User: The target is a bacterial DDE-type integrase/transposase/recombinase, possibly just one domain of it.

Its sequence is: AMGEISEHLLKRRFKARKPNEKWLTDVTEPKGKDGKLYLSPILDLFNREIVAYAMSRRADSEMVKEMLEKAAPRLTAKGTMLHSDQGVLYRTAGYRELLAEHSMVQS

The starting minibinder is: DMTEKELLSRIVTSLFRNVKKNGPKMSEISLKDDIDFLESVRDNYGVYSEKLRIALKMAKELYEEKKKASQ

The two are predicted to dock like this:
Amino acid sequence: AMGEISEHLLKRRFKARKPNEKWLTDVTEPKGKDGKLYLSPILDLFNREIVAYAMSRRADSEMVKEMLEKAAPRLTAKGTMLHSDQGVLYRTAGYRELLAEHSMVQS
Amino acid sequence: DMTEKELLSRIVTSLFRNVKKNGPKMSEISLKDDIDFLESVRDNYGVYSEKLRIALKMAKELYEEKKKASQ
């Protein structure tokens, strides 16, 4: 229910009008030969280009922090929106503090 | 509307561009992560492309250079 609603809102609400206005992140798990491999990319919704990514054998807050630190040099103005689902990694105080440090908007 | 293979291929393209542009500035850990990703998608998803091949070569060379510099 929430996932279906969020998916529709994402498709409609996250068309971007310029680069670095709206970014999307999610954790994906491509198959690995010897174990789990997690990928945490940031996608610019204006042009569907990858802004930054992090990879880890553990899907944890450190992976997301590294992703954000790699993305930070790409910020051009205050207010870049970073959208995610309601996953546990995106609801931590540490995540919110990192976004605030970079003057980003969590969505 | 985007398949997992298409998503991974787009990430390979972005990774290729990033390594080509910023490789010398990339950390040893980031290069290792890129190498592991590239090998995994090549071997497990059949993502074979010239960009993948070149990116893997560049990342491995840079990775080895940074390992030696840190010793």
């Amino acid at each position: 229910a929430m996932g279906e609603i969020s998916e529709h809102l994402l498709k409609r609400r996250f068309k971007a009008r310029k680069p670095n206005e709206k970014w999307l992140t999610d954790v994906t798990e491509p198959k690995g030969k010897d174990g789990k491999l997690y990928l945490s990319p940031i996608l610019d919704l204006f042009n569907r280009e990858i802004v930054a990514y992090a990879m880890s054998r553990r899907a944890d807050s450190e992976m997301v922090k590294e992703m954000l630190e790699k993305a930070a040099p790409r910020l051009t103005a205050k207010g870049t929106m970073l959208h995610s689902d309601q996953g546990v990694l995106y609801r931590t105080a540490g995540y919110r503090e990192l976004l605030a440090e970079h003057s980003m908007v969590q969505s | 509307d985007m398949t997992e293979k298409e998503l991974l291929s787009r990430i390979v393209t972005s990774l290729f561009r990033n390594v080509k542009k910023n490789g010398p500035k990339m950390s040893e850990i980031s290069l290792k992560d890129d190498i592991d990703f590239l090998e995994s998608v090549r071997d497990n998803y059949g993502v074979y492309s010239e960009k993948l091949r070149i990116a893997l070569k560049m990342a491995k060379e840079l990775y080895e250079e940074k390992k030696k510099a840190s010793q």

What is the site like?

Advisor: The target's strands offer hydrophobic side chains, including L39, P41, I50, Y53 and M55, bordered by a loop from P30 to L37 and by the charged R48 and R57. Two binder helices lie against this surface. All structures and binding effects here are computed, and none of these binders has been made or tested.

User: Binder D36, in helix 2, only grazes target L37 and R57. True or false: D36→G would outperform the start.

Advisor: False, it is predicted to underperform. No reliable bound arrangement emerges, so contacts cannot explain this, though glycine may loosen the helix.

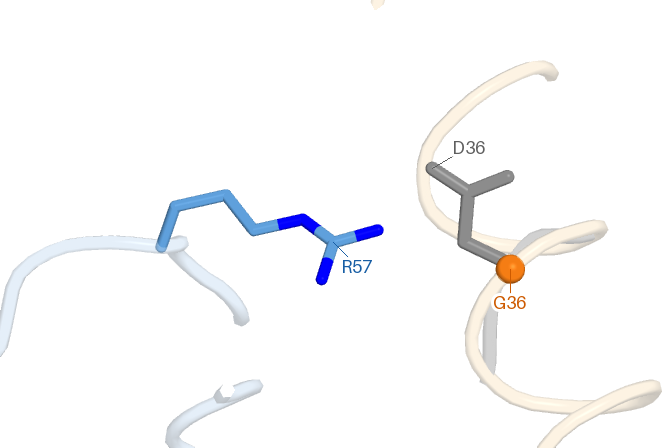
D36→G near target R57, with the old side chain gray, the new residue orange and the target blue. These views use one predicted model apiece and draw its polar contacts as dashes; a bond that most other predictions lack is treated as absent in the text.

User: Binder I11, in helix 1, rests on target L39, P41 and I50, while binder N44 hydrogen-bonds to target K31's backbone. Predict the effect of I11→A + N44→D on complex formation.

Advisor: It is predicted to be strongly disfavoured, with no dependable placement of the binder. Lost hydrophobic bulk may matter, but either edit could be responsible.

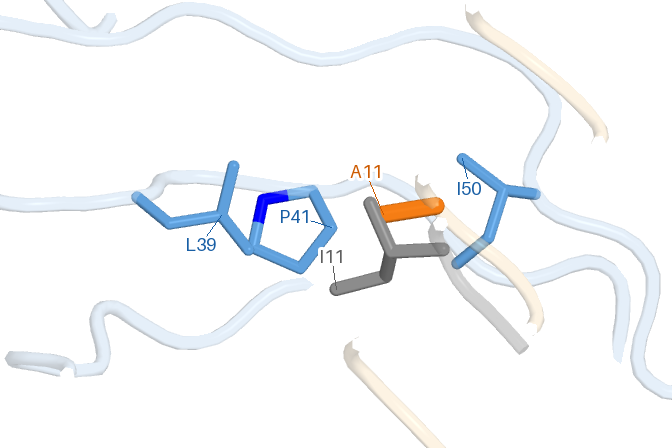
I11→A with target L39, P41 and I50.

User: Binder S14, in helix 1, touches target I50. Does S14→A lose affinity?

Advisor: No, it gains predicted affinity and becomes the current lead, on which further edits build. A14 meets target I50 and Y53, and binder R10 now reaches I50 too. Alanine probably suits both the helix and this nonpolar patch.

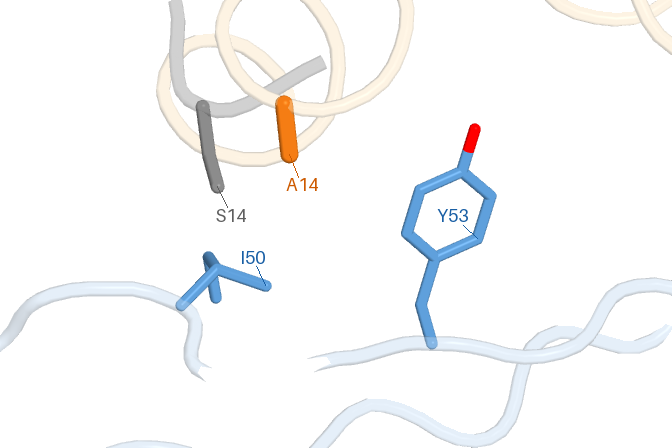
S14→A beside target I50 and Y53.

User: Neighbouring binder L15 leans on target Y53. Would binding be better or worse after L15→V?

Advisor: Far better, by prediction, so the edit is kept. Valine still touches Y53, which hydrogen-bonds with binder N18 and D34, while binder E39 gains a salt bridge to target K33. The shorter side chain may let both helices settle more snugly.

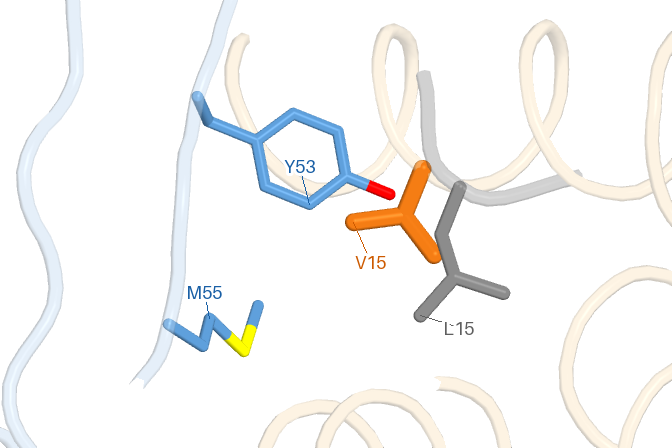
L15→V with target Y53 and M55.

User: Binder R10 lies against target R48 and I50 and hydrogen-bonds to R48's backbone; binder S40 bonds to target K31's backbone. True or false: R10→W + S40→W would outperform the current lead.

Advisor: False, it is expected to fall far short. W10 contacts target L43 and R48, and W40 target P30 and L37, but both backbone bonds vanish, and binder I11 leaves target P41. One or both bulky rings may disturb the fit.

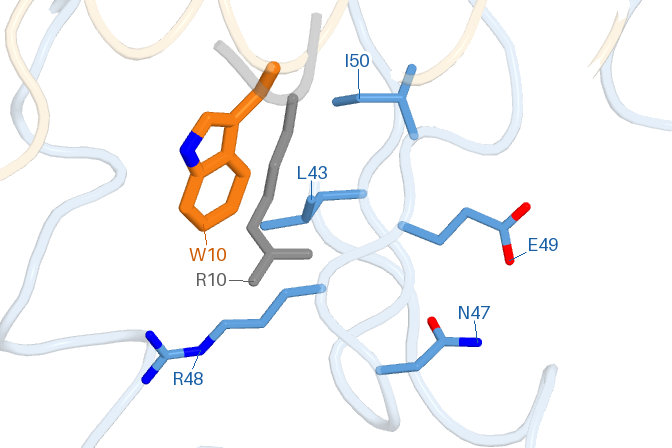
R10→W among target L43, R48 and I50.

User: Binder F37, in helix 2, sits against target P30, L39 and M55. What does F37→Y do to complex formation?

Advisor: Complex formation is predicted to be disfavoured. The binder shifts, Y37 meets target L39, Y53 and M55, and binder I11 loses target L39. The added hydroxyl may be awkward in this hydrophobic spot.

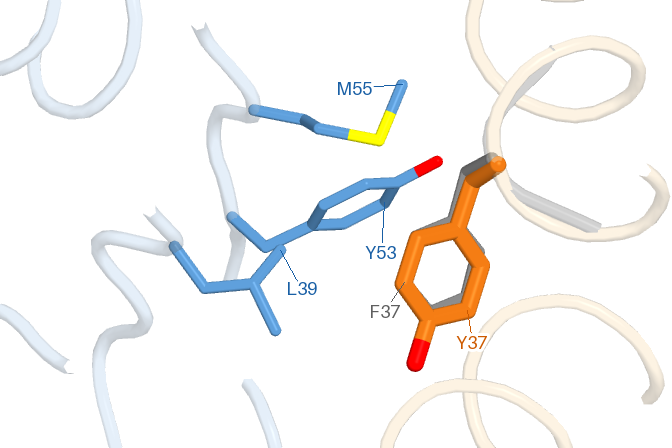
F37→Y with target L39, Y53 and M55, the old binder laid onto the new pose.

User: Does S40→A, removing the binder hydroxyl that bonds to target K31's backbone, cost affinity?

Advisor: No, predicted affinity is preserved, and the current lead stays. Alanine only brushes target K31 and G32, suggesting that this bond is dispensable.

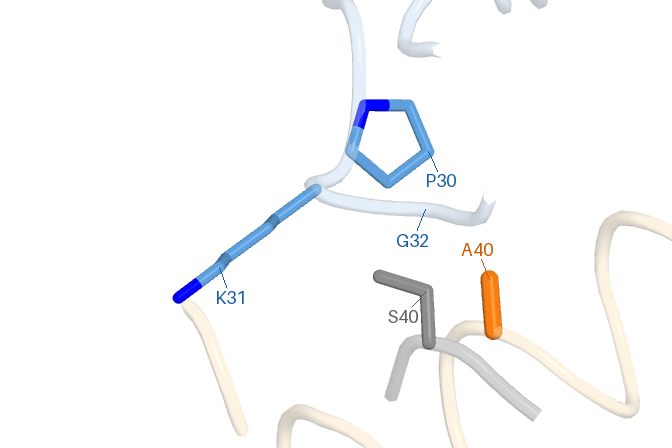
S40→A beside target P30, K31 and G32.

User: Binder D33 and D36 both form salt bridges with target R57. D33 also touches target L37 and M55, while D36 sits near the like-charged target D34. Better or worse after D33→I + D36→T?

Advisor: Much worse, the predictions say. I33 touches target M55 and T36 target L37, but the salt bridges go, as do the bonds from binder N18 and D34 to target Y53. Lost charge pairing or helix strain from beta-branched residues could contribute; neither edit can be singled out.

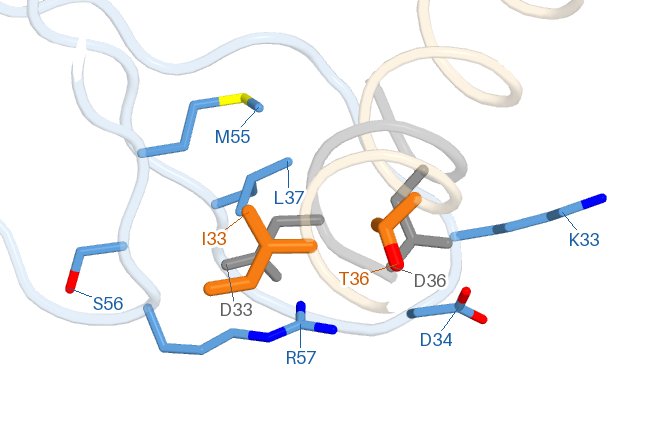
D33→I + D36→T with target D34, L37, M55 and R57.

User: Binder M2, in the opening loop, touches target R48. True or false: M2→D would beat the current lead.

Advisor: False, the two are predicted to tie, so methionine stays. D2 has no lasting contact, but binder E6 gains a salt bridge to target R48, perhaps compensating.

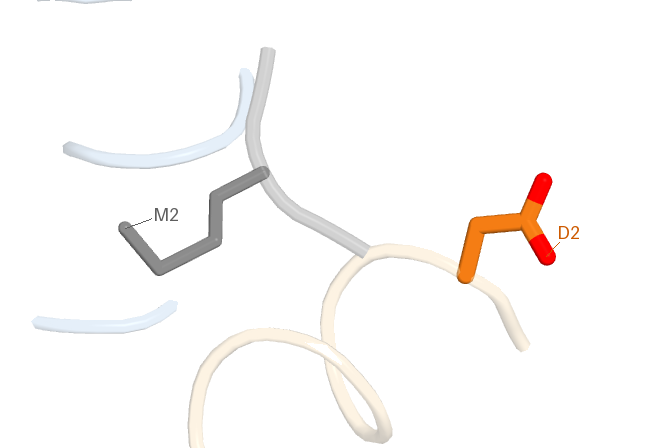
M2→D, the old binder laid onto the new pose, with no target residue close enough to draw.

User: Binder E4 has no stable partner, and binder D34 hydrogen-bonds to target Y53. Predict the outcome of E4→D + D34→E.

Advisor: Complex formation is predicted to be essentially unaffected, and neither edit is kept. D4 reaches target I5, while E34 retains the bond and rests on target Y53 and M55. Both swaps conserve charge, which may explain the tolerance.

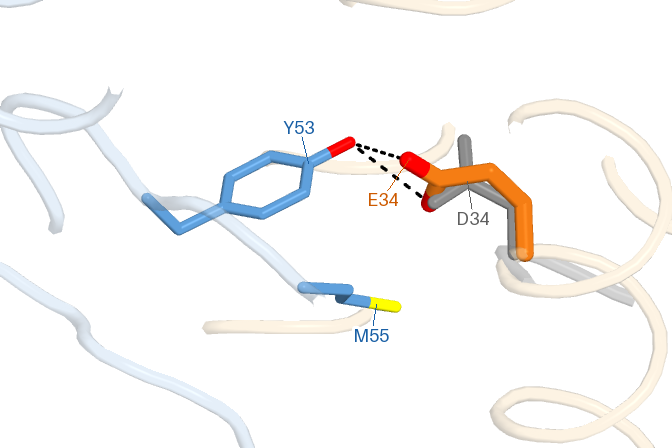
D34→E with target Y53 and M55.

User: Binder A14 nestles against target I50 and Y53. Does A14→F lose affinity?

Advisor: Yes, modelled affinity is lost. The ring additionally reaches target V51, A52 and R74, but the binder moves and its N18 no longer bonds to target Y53. The extra contact apparently comes at the expense of fit.

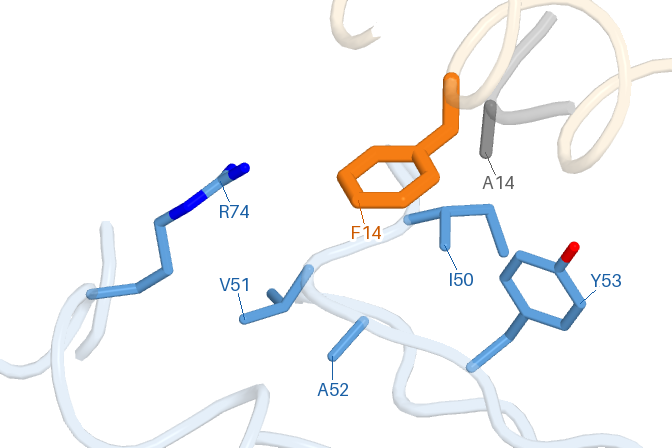
A14→F among target I50, V51, A52, Y53 and R74.

User: Would binding be better or worse after F37→D, replacing the binder ring that contacts target P30, L39 and M55?

Advisor: Worse, as modelled. D37 hydrogen-bonds to target Y53 and touches M55, but the binder is displaced. A short, charged side chain is probably a poor cover for this nonpolar surface.

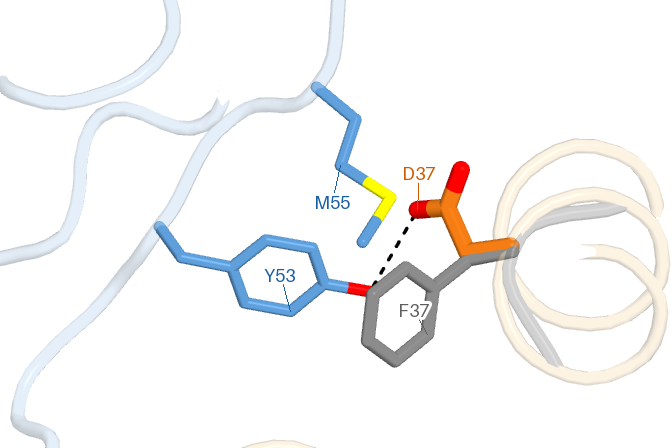
F37→D with target Y53 and M55, the old binder overlaid on the new pose.

User: Binder D34 bonds to target Y53. True or false: D34→S would outperform the current lead.

Advisor: False, a tie is expected, and aspartate stays. Serine merely skims target M55, so the bond to Y53 from this position seems unnecessary.

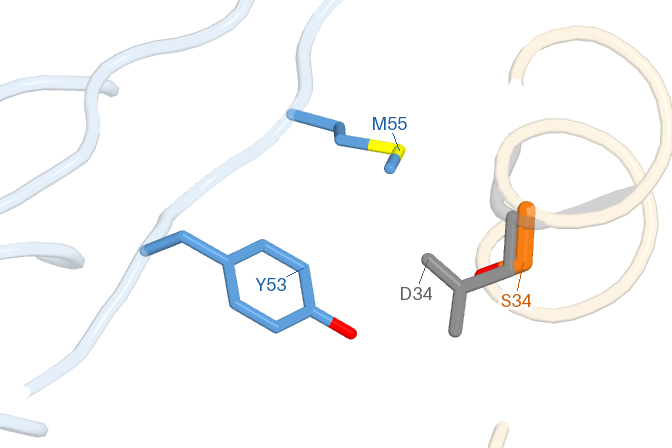
D34→S near target Y53 and M55.

User: Binder L7, in helix 1, makes no consistent contact, while binder D36 pairs with target R57 close to target D34. Predict the effect of L7→F + D36→N.

Advisor: Complex formation is predicted to be favoured, and this design becomes the current lead. F7 settles among target M2, I5, L9, L39 and P41. N36 hydrogen-bonds to the backbone of target K33, D34 and G35. Filling a hydrophobic patch and swapping charge repulsion for hydrogen bonds are both plausible gains, but their shares cannot be separated.

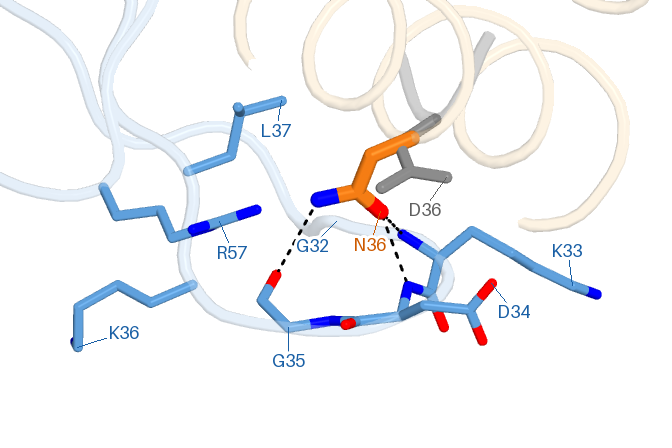
D36→N with the target loop from G32 to L37, and R57.

User: Binder E4 now touches target M2. Does E4→K lose affinity?

Advisor: No, computed affinity holds about level, and the edit is not carried forward. Lysine touches target I5 instead, and charge seems to matter little here.

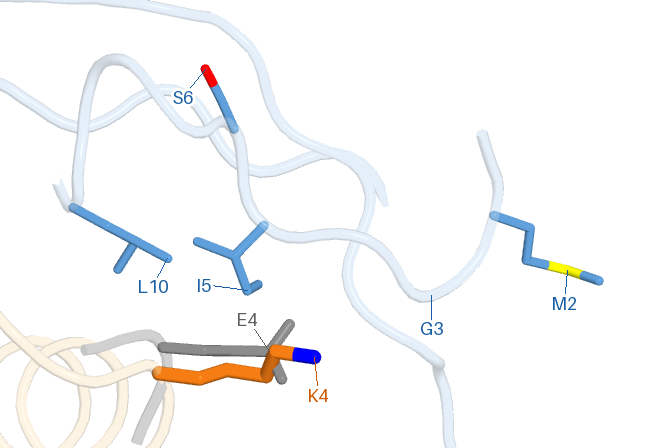
E4→K near target M2, I5 and S6.

User: Binder N36 holds the target loop's backbone from K33 to G35. Better or worse after N36→I?

Advisor: Worse, according to the prediction. Isoleucine contacts target L37, but the loop bonds disappear. Its side chain cannot hydrogen-bond, which suggests that asparagine's amide is useful here.

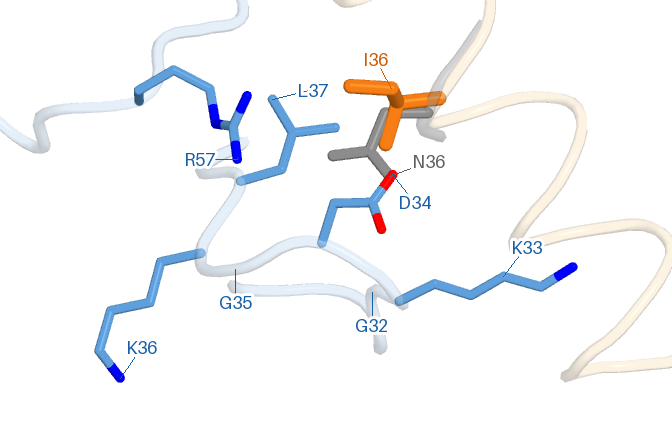
N36→I with target K33, D34, G35 and L37.

User: Binder D1, at the chain's tip, scarcely reaches target L10 and R48. True or false: D1→Q would outperform the current lead.

Advisor: False, they are predicted to bind similarly, so D1 remains. Glutamine rests on target L10, while binder D33 loses its salt bridge to target R57. These changes may be minor or may cancel.

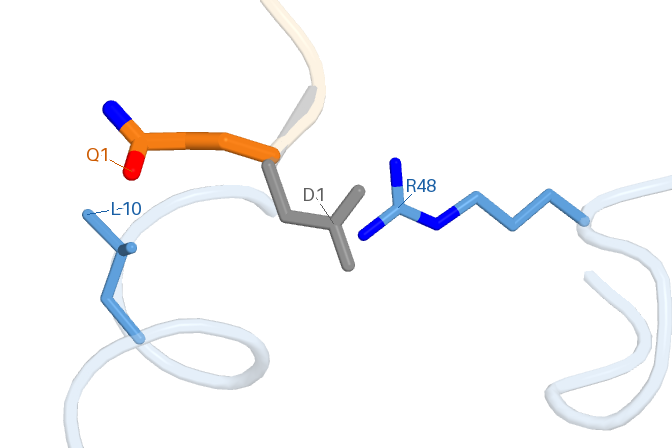
D1→Q near target L10 and R48.

User: Binder A14 still touches target I50 and Y53. How would A14→L affect complex formation?

Advisor: It is predicted to be strongly disfavoured. Leucine keeps those neighbours, but binder N18 loses target Y53, and binder R10 no longer lies against target R48. As with phenylalanine, bulk probably holds the helix away, though the contacts do not explain why leucine costs so much.

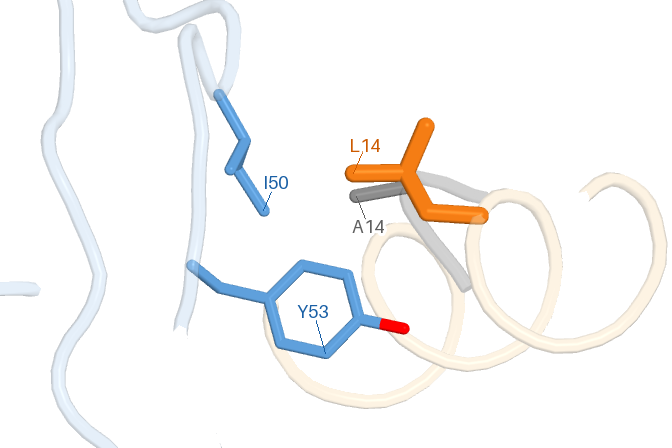
A14→L beside target I50 and Y53.

User: Which design is best overall?

Advisor: The one carrying L7→F + S14→A + L15→V + D36→N. It is predicted to bind far better than the start, with a confidently modelled interface.

Its sequence is: DMTEKEFLSRIVTAVFRNVKKNGPKMSEISLKDDINFLESVRDNYGVYSEKLRIALKMAKELYEEKKKASQ

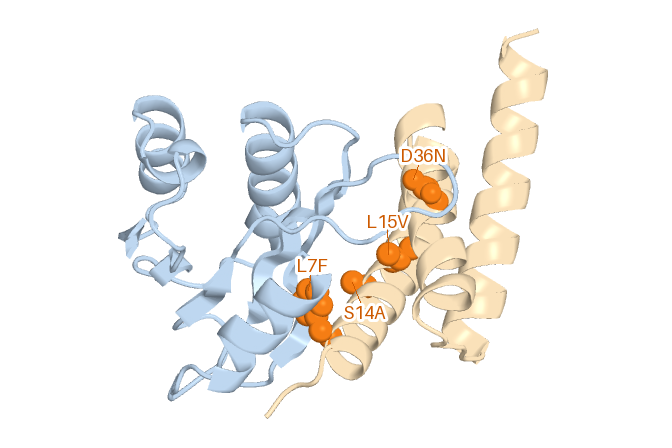
The whole final complex, target pale blue and binder pale orange, with side chains that differ from the start as orange spheres.

User: What does this target want from a binder?

Advisor: On binder helix 1, the predictions favour a carefully sized hydrophobic face: F7 between the target's first helix and its strands, I11 on target L39 and I50, and small A14 and compact V15 against target Y53. Binder R10 and N18 flank these with hydrogen bonds to target R48's backbone and Y53. The evidence is clearest at positions 14 and 15, since 7, 10 and 11 change only in paired edits.

On binder helix 2, they favour phenylalanine at 37, over target L37 and M55, and asparagine at 36, bonding to the target loop's backbone. Binder positions 1, 2, 4 and 34 tolerate the swaps tried, and 40 accepts alanine.

They disfavour bulk at binder position 14, tyrosine or aspartate at 37, and glycine or isoleucine at 36, along with the pairs I11→A + N44→D, R10→W + S40→W and D33→I + D36→T. Added contact appears worthwhile only when the rest of the interface stays seated.